The starting design was a 118-residue nanobody (VHH), modelled with all three CDR loops against a bacterial N-acetyltransferase.

Target sequence: MIAPDLTPPAPITVGLELSNFDSGEFSLNEWLKRRAFKNHAAGASRCFVVCAGTEVIGYYSLSAGAVSHEAAPKAMRRNMPDPLPVLLLGRLAVDKRHHNRGIGQAILRDAMLRAVNVSGDAGVFALLVHALSDPAKQFYLSRGFVESPLQPMTLIMTLETVRSILAEPD

Starting nanobody: EVKLVESGGGLVQPGGSLRLSCAASGFDFIYYNFGWYRQTPGKQRDLVADITFLGVKNYGDSVKGRFTISRDNTKNTVYLQMNSLKPEDTAVYYCAAKDHDEPEYEYWGQGTQVTVSS

The two are predicted to dock like this:
């Protein structure tokens, strides 16, 4: 649940205030400011934002992709095509001023719900994310993701596991 | 500052092998797709191989089965292993990089010469 003073995750639109966004990761700040809307409008990836008023204070992106068998755990690739079809949680960031308010977890839950919804109409077997730091990696590991055997900062969670987590009581 | 630095080129006899490296810096390597391109004088650059940020590989028809592209996300380096080299593989080889959701390559290295000759 997103805090009551914040909007729930929604597609990025024109007119939002992006300039003060600072997640602590320069590349995530710059992508939001310079590329997110363009890529969203073009269909290359969808960007969803959480706002305080019109100011973006959190976001994630979601796109279709594929991962090689070698980069997936053996259990995931059994009886699956190569490459393995995935939804990529390409970027997820929360402004530093709003850390430790559960926003990152709420944003991830929104992405998981959206991934399950997509999987009802398209062949998608897993949700995938790249972690840019060890703290980010630990955040995802604690929430049902597992490491890629060949790419230790790449984390993967099957849609079966996603559905199981979403079915659990709070 | 973004940099792509190729190395490993040189002179080799037909049937020989070379391994090219592309050391990347100045961006978050794990979000980027990489390609190796080659160019002979007076011709367009040709795709040799590419690798997505998720490890999916693609090869040009003339190198399939002889060349292998790979990436090491812990060393921020992309490799091209070139086996069974032929004189027609002689070219300048360029490393290229783009964010995975951009349509065109943003960054190019300065190239490394590969010459296959007896």
């Amino acid at each position: 649940m997103i805090a009551p003073d914040l909007t729930p995750p929604a597609p990025i639109t024109v007119g939002l205030e992006l300039s003060n966004f600072d997640s602590g990761e320069f590349s995530l700040n710059e992508w939001l400011k310079r590329r997110a809307f363009k890529n969203h409008a073009a269909g290359a990836s969808r960007c969803f934002v959480v706002c305080a008023g019109t100011e973006v204070i959190g976001y994630y992106s979601l796109s279709a992709g594929a991962v090689s068998h070698e980069a997936a755990p053996k259990a995931m690739r059994r009886n699956m095509p190569d490459p393995l079809p995935v939804l990529l949680l390409g970027r997820l960031a929360v402004d530093k001023r709003h850390h430790n308010r559960g926003i990152g977890q709420a944003i991830l839950r929104d992405a998981m719900l959206r991934a399950v919804n997509v999987s009802g109409d398209a062949g998608v077997f897993a949700l995938l994310v790249h972690a840019l730091s060890d703290p980010a990696k630990q955040f995802y590991l604690s929430r049902g993701f597992v490491e890629s055997p060949l790419q230790p900062m790449t984390l993967i969670m099957t849609l079966e596991t996603v559905r199981s987590i979403l079915a659990e009581p709070d | 500052e973004v940099k792509l630095v190729e190395s490993g080129g040189g002179l080799v006899q037909p049937g020989g092998s070379l391994r090219l490296s592309c050391a990347a810096s100045g961006f978050d390597f794990i979000y980027y797709n990489f390609g190796w391109y080659r160019q002979t004088p007076g011709k367009q650059r040709d795709l040799v191989a590419d690798i997505t940020f998720l490890g999916v590989k693609n090869y040009g028809d003339s190198v399939k089965g002889r060349f292998t592209i790979s990436r090491d996300n812990t060393k921020n380096t992309v490799y091209l292993q070139m086996n069974s080299l032929k004189p027609e593989d002689t070219a300048v080889y360029y490393c290229a990089a783009k964010d995975h959701d951009e349509p065109e390559y943003e960054y190019w290295g300065q190239g490394t010469q590969v010459t296959v000759s007896s």

Every structure and outcome here was computed from a structural model, so the effects are plausible but have not been measured. Residues are numbered sequentially along each chain, not by an antibody scheme.

In CDR1, D28, I30 and Y31 gathered around the target's L132, with Y31 also reaching G90, R91 and H130. CDR2 laid F53, L54 and V56 across target strands bearing A66, V67, L88 and L128. CDR3 set H100 against the target's L88, while its acidic D99, E102 and E106 faced a basic patch formed by R35, K38 and R91. Each step made one mutation in the best design so far, the incumbent, and was compared with it.

## Step 1: E106K

E106K reversed the charge of a CDR3 glutamate that formed a salt bridge with the target's R35. The variant ranked lower and was dropped. It could not be placed reliably on the target, so its contacts were unknown, but lysine would probably repel the arginine that glutamate had attracted.

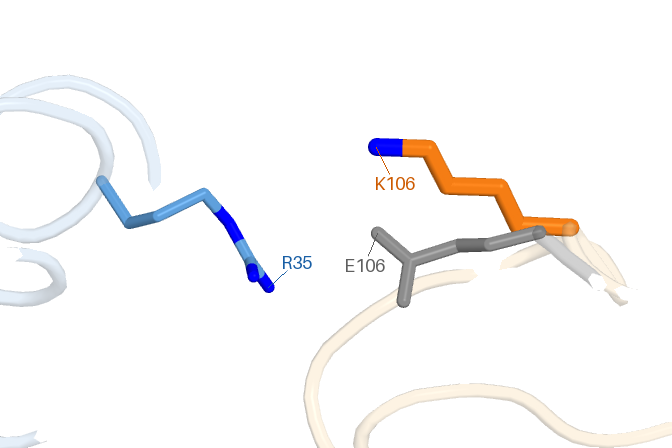
E106K beside target R35, with the old side chain in gray, the new one in orange and the target in blue. Here and below, any dashes link polar atoms that lie close in one sampled model; only those that persist from model to model count as bonds in the text.

## Step 2: D28N

In CDR1, D28 hydrogen-bonded to the target's S27 and rested against L132. D28N, which exchanged its carboxylate for an amide, was predicted to be deleterious. No trustworthy arrangement of the complex emerged. Since the two side chains are similar in size, aspartate's charge or its strength as a hydrogen-bond acceptor may have mattered.

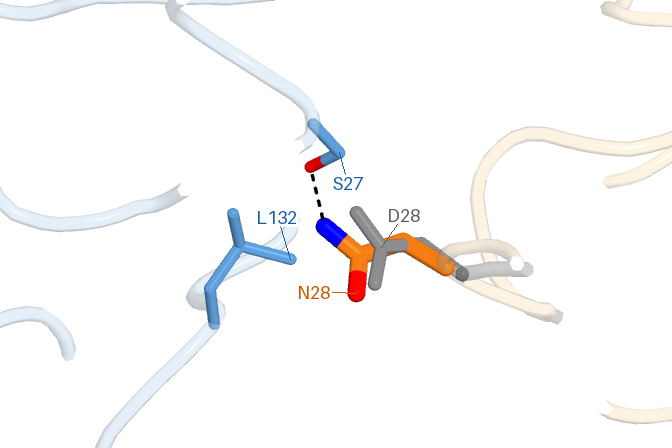
D28N with target residues S27 and L132.

## Step 3: E102H

E102H replaced a CDR3 glutamate that paired with the target's K38. The mutation was predicted to be neutral, and the incumbent stayed. Histidine gave up the salt bridge and only grazed target R35, which suggested that the pairing with K38 was dispensable. Exposed salt bridges often contribute little because water competes for both partners.

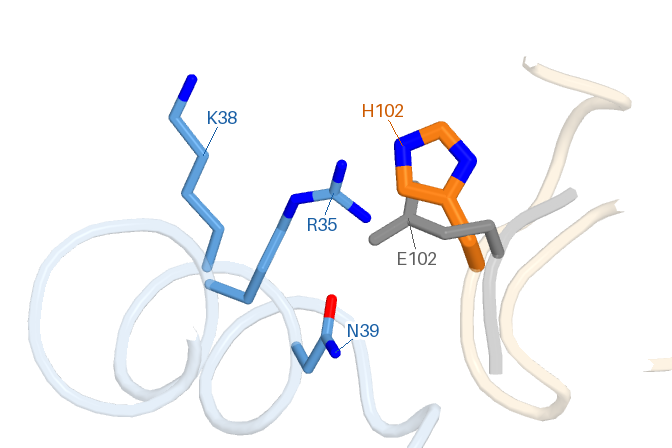
E102H near target R35, K38 and N39.

## Step 4: E106D

E106D kept the negative charge facing the target's R35 but shortened the side chain by one methylene. It came out behind in the prediction, with its placement too uncertain for contacts to be read. Together with E106K, this suggested that the position needed both an acid and the length to deliver it.

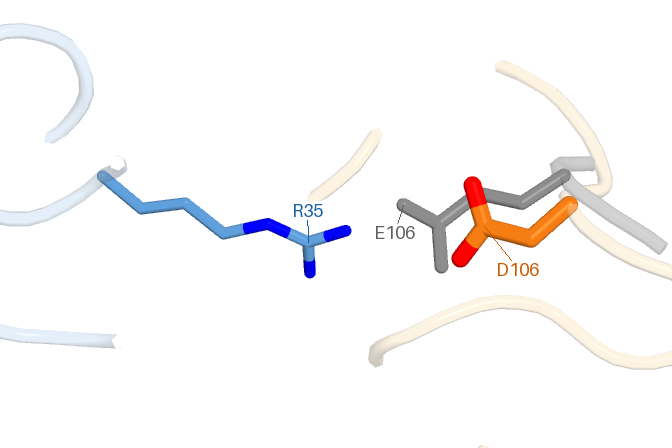
E106D beside target R35.

## Step 5: H100Y

H100Y enlarged the CDR3 ring that lay against the target's L88. The variant ranked higher and became the incumbent. Tyrosine kept the L88 contact; elsewhere, the binder's E102 settled against target R35, and I30 lost its backbone hydrogen bond to target H130. The larger ring probably covered the hydrophobic leucine better.

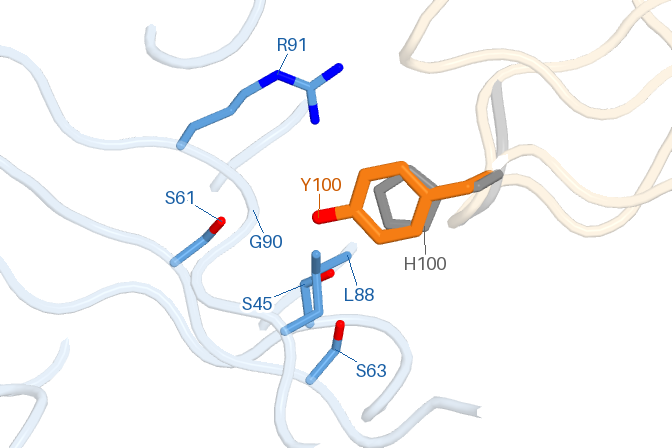
H100Y among target S45, S61, S63, L88, G90 and R91.

## Step 6: E102D

In the new incumbent, E102 lay along the target's R35, formed salt bridges with R35 and K38, and hydrogen-bonded to N39. Shortening it through E102D was predicted to be deleterious. Aspartate retained only the R35 bridge, while the binder's N73 gained contact with target Q151. Lost reach was at best a partial explanation, since histidine had also forfeited K38 without penalty, albeit in an earlier design.

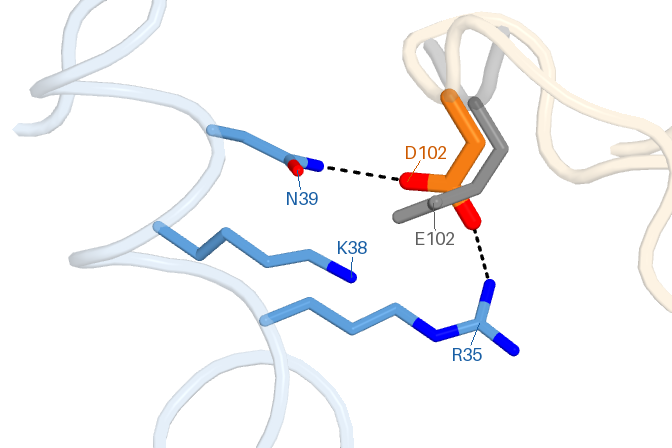
E102D with target R35, K38 and N39.

## Step 7: F53P

F53P put proline in place of a CDR2 phenylalanine that leaned on the target's L88 and H130. It came out ahead in the prediction and was carried forward with H100Y. Proline merely brushed H130, but the neighbouring L54 gained a backbone hydrogen bond to target S68, while Y31 lost its bond to the backbone of target G90. Proline restricts backbone rotation and may have held the loop in a shape better suited to S68.

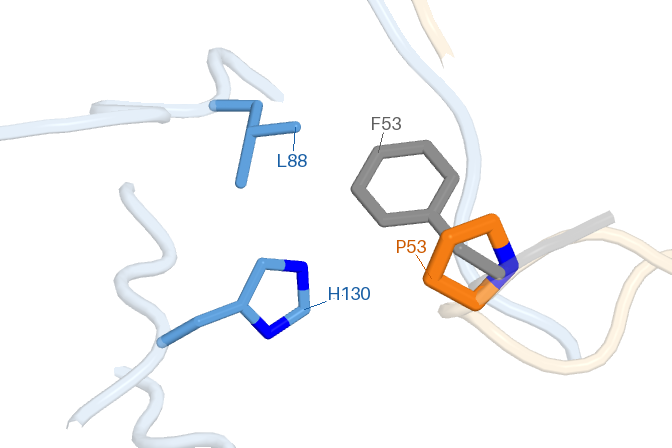
F53P beside target L88 and H130.

## Step 8: E102R

E102R reversed the charge of the glutamate that touched the target's R35, paired with K38 and hydrogen-bonded to N39. This variant ranked lower. Arginine still lay against R35, bringing positive charges close together. The binder's D101 also traded its contacts with target A44 and S45 for a hydrogen bond to W31. Repulsion could explain why arginine carried a cost when the mostly uncharged histidine had not.

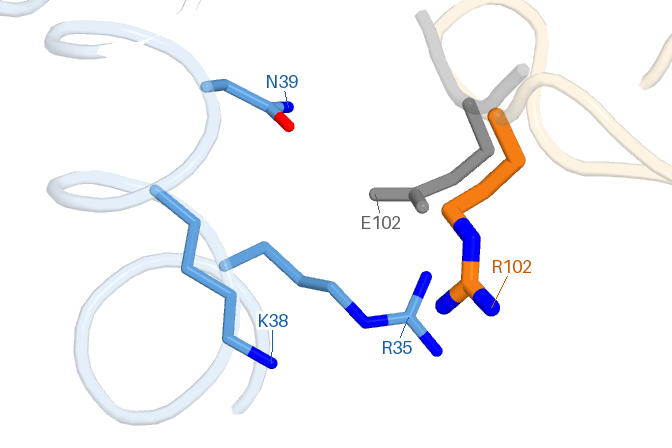
E102R near target R35, K38 and N39.

## Step 9: Y31W

The binder's Y31 now sat among the target's L28, R91, H130 and L132. Y31W, which introduced a bulkier aromatic, came out behind in the prediction. Tryptophan kept all those neighbours, added contact with G90 and hydrogen-bonded to its backbone. The contacts therefore did not explain the result, although the large indole may have fitted with some strain.

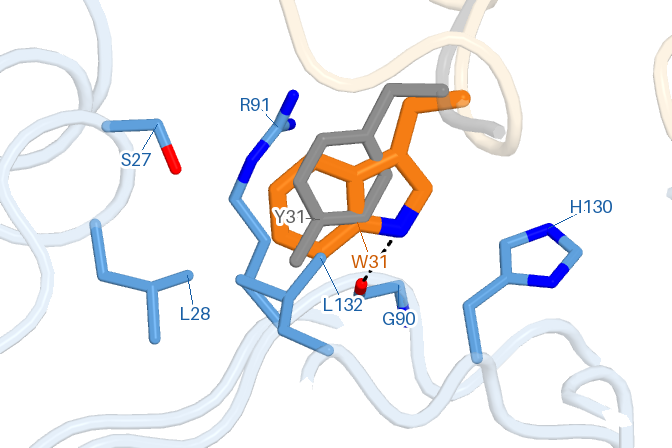
Y31W among target S27, L28, G90, R91, H130 and L132.

## Step 10: I30M

I30M gave CDR1 an unbranched side chain where isoleucine had touched the target's H130 and M153. The mutation was predicted to be deleterious. Methionine stayed against H130 but lost M153, suggesting that the stiffer, branched isoleucine was better shaped to meet both.

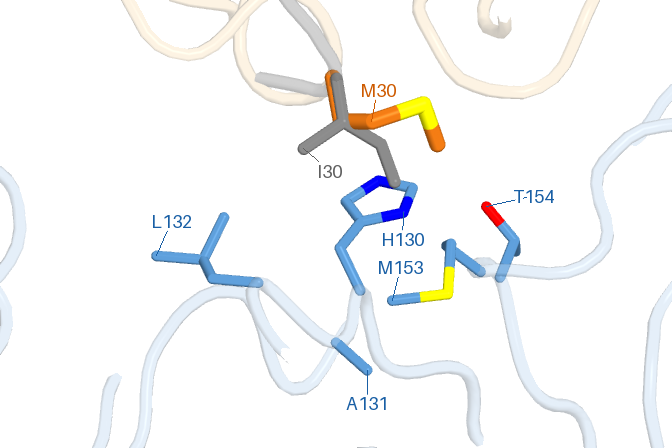
I30M with target H130, A131, L132, M153 and T154.

## Step 11: Y31L

Y31L removed the aromatic ring that contacted the target's L28, R91, H130 and L132. The variant ranked about level with the incumbent, and tyrosine was retained. Leucine reached only H130 and L132. A modest hydrophobic contact apparently sufficed here, consistent with tryptophan's extra contacts having brought no advantage.

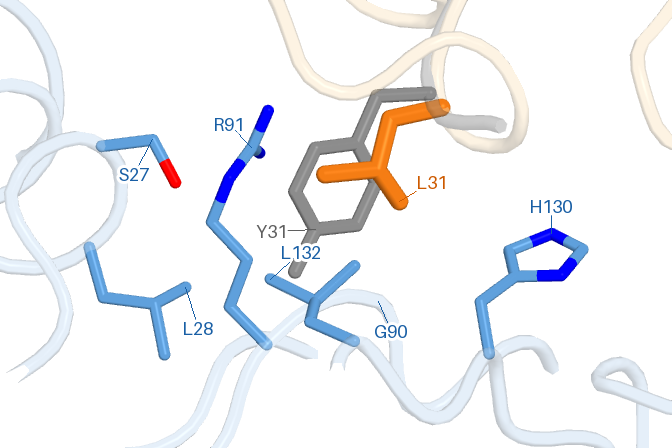
Y31L among target S27, L28, G90, R91, H130 and L132.

## Step 12: L54T

In CDR2, L54 nestled against the target's A66, V67 and L128 while its backbone hydrogen-bonded to S68. L54T was predicted to be neutral and was not adopted. Threonine preserved the interactions with V67, L128 and S68 and formed a hydrogen bond to the A66 backbone; the binder's D101 lost touch with target A44. The new bond may have offset the smaller hydrophobic surface.

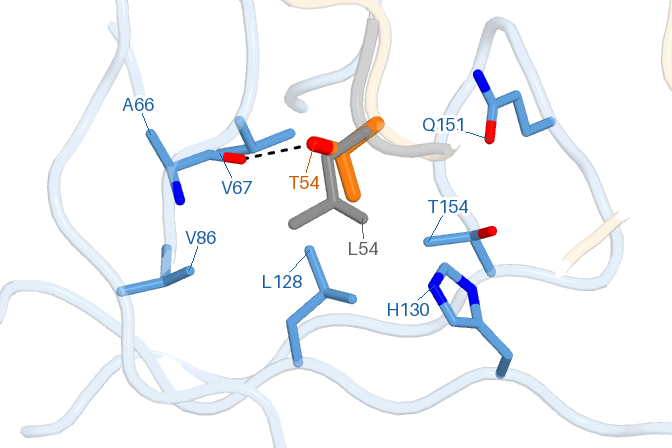
L54T with nearby target residues, including A66, V67 and L128.

## Step 13: Y100N

Y100N substituted a small amide for the ring covering the target's L88. It ranked lower than the incumbent. Asparagine scarcely reached L88, and the binder's D101 again left target A44. This supported the inference that position 100 benefited from a broad surface against the leucine.

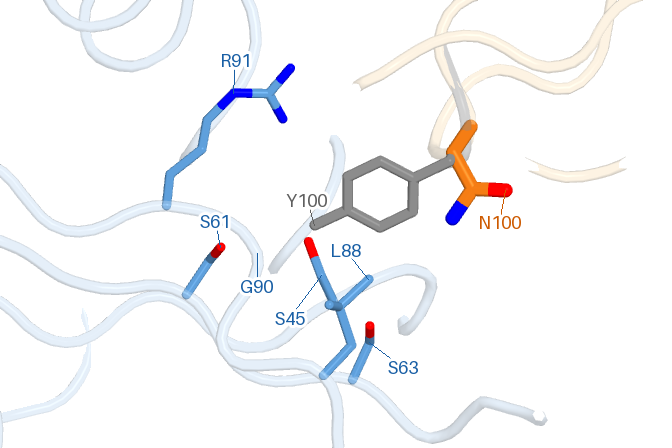
Y100N among target S45, S61, S63, L88, G90 and R91.

## Step 14: L54N

L54N placed an amide where leucine met the target's A66, V67 and L128. The variant came out behind in the prediction. Asparagine still touched V67 and L128 and hydrogen-bonded to H130 and the A66 backbone, but kept only part of the bonding to S68. Elsewhere, the binder's P53, T74 and Y100 gained contact with target H130, P152 and G90 respectively, while Y31 lost H130. Burying an amide among hydrophobic residues probably cost more than burying threonine, which retains a methyl group.

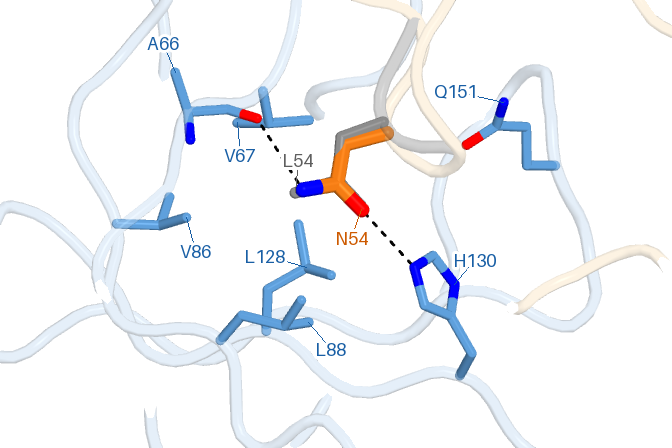
L54N with nearby target residues, including A66, V67, L128 and H130.

## Step 15: G55L

G55L added a side chain to a CDR2 glycine whose only interaction was a backbone hydrogen bond to the target's S68. The mutation was predicted to be beneficial and was kept. Leucine preserved that bond and lay against target E70, A71 and Q151, probably covering surface that glycine had left open.

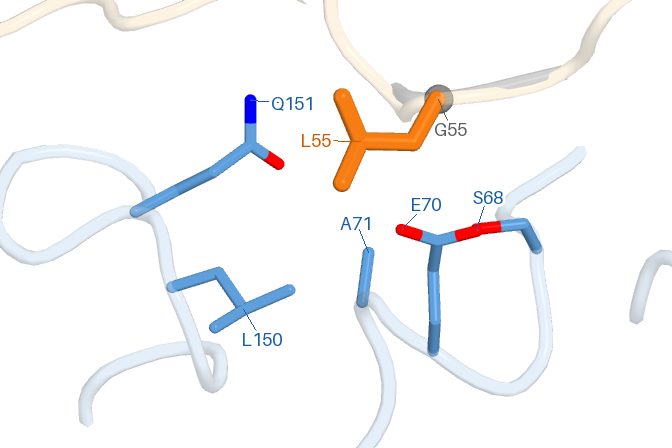
G55L beside target S68, E70, A71, L150 and Q151.

## The resulting design and the target's preferences

The best design overall carried F53P/G55L/H100Y. It ranked far higher than the start, and its interface was predicted with confidence.

Final nanobody: EVKLVESGGGLVQPGGSLRLSCAASGFDFIYYNFGWYRQTPGKQRDLVADITPLLVKNYGDSVKGRFTISRDNTKNTVYLQMNSLKPEDTAVYYCAAKDYDEPEYEYWGQGTQVTVSS

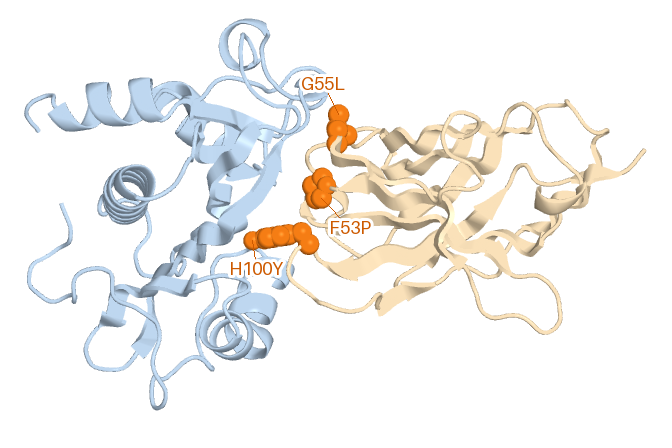
The final complex, with the target in pale blue, the binder in pale orange and the side chains of F53P/G55L/H100Y as orange spheres.

The predictions favored an acidic CDR3 opposite the target's basic patch. Position 106 called for glutamate facing R35, with both aspartate and lysine disfavored. In the final model, the binder's D99 and D101 paired with target R91, though neither was varied. Position 102 accepted glutamate or histidine, but aspartate and arginine ranked lower. At position 100, tyrosine was preferred over smaller side chains for covering target L88.

In CDR2, the predictions favored proline at 53, backbone hydrogen bonds from 54 and 55 to target S68, and leucine at 55 against target E70, A71 and Q151. Leucine or threonine suited position 54, whereas asparagine did not.

In CDR1, they favored aspartate at 28 beside target S27, isoleucine at 30 against H130 and M153, and tyrosine or leucine at 31 rather than tryptophan. Extra contacts alone were a poor guide: the preferred residues appeared to match the local charge, shape and polarity of the target.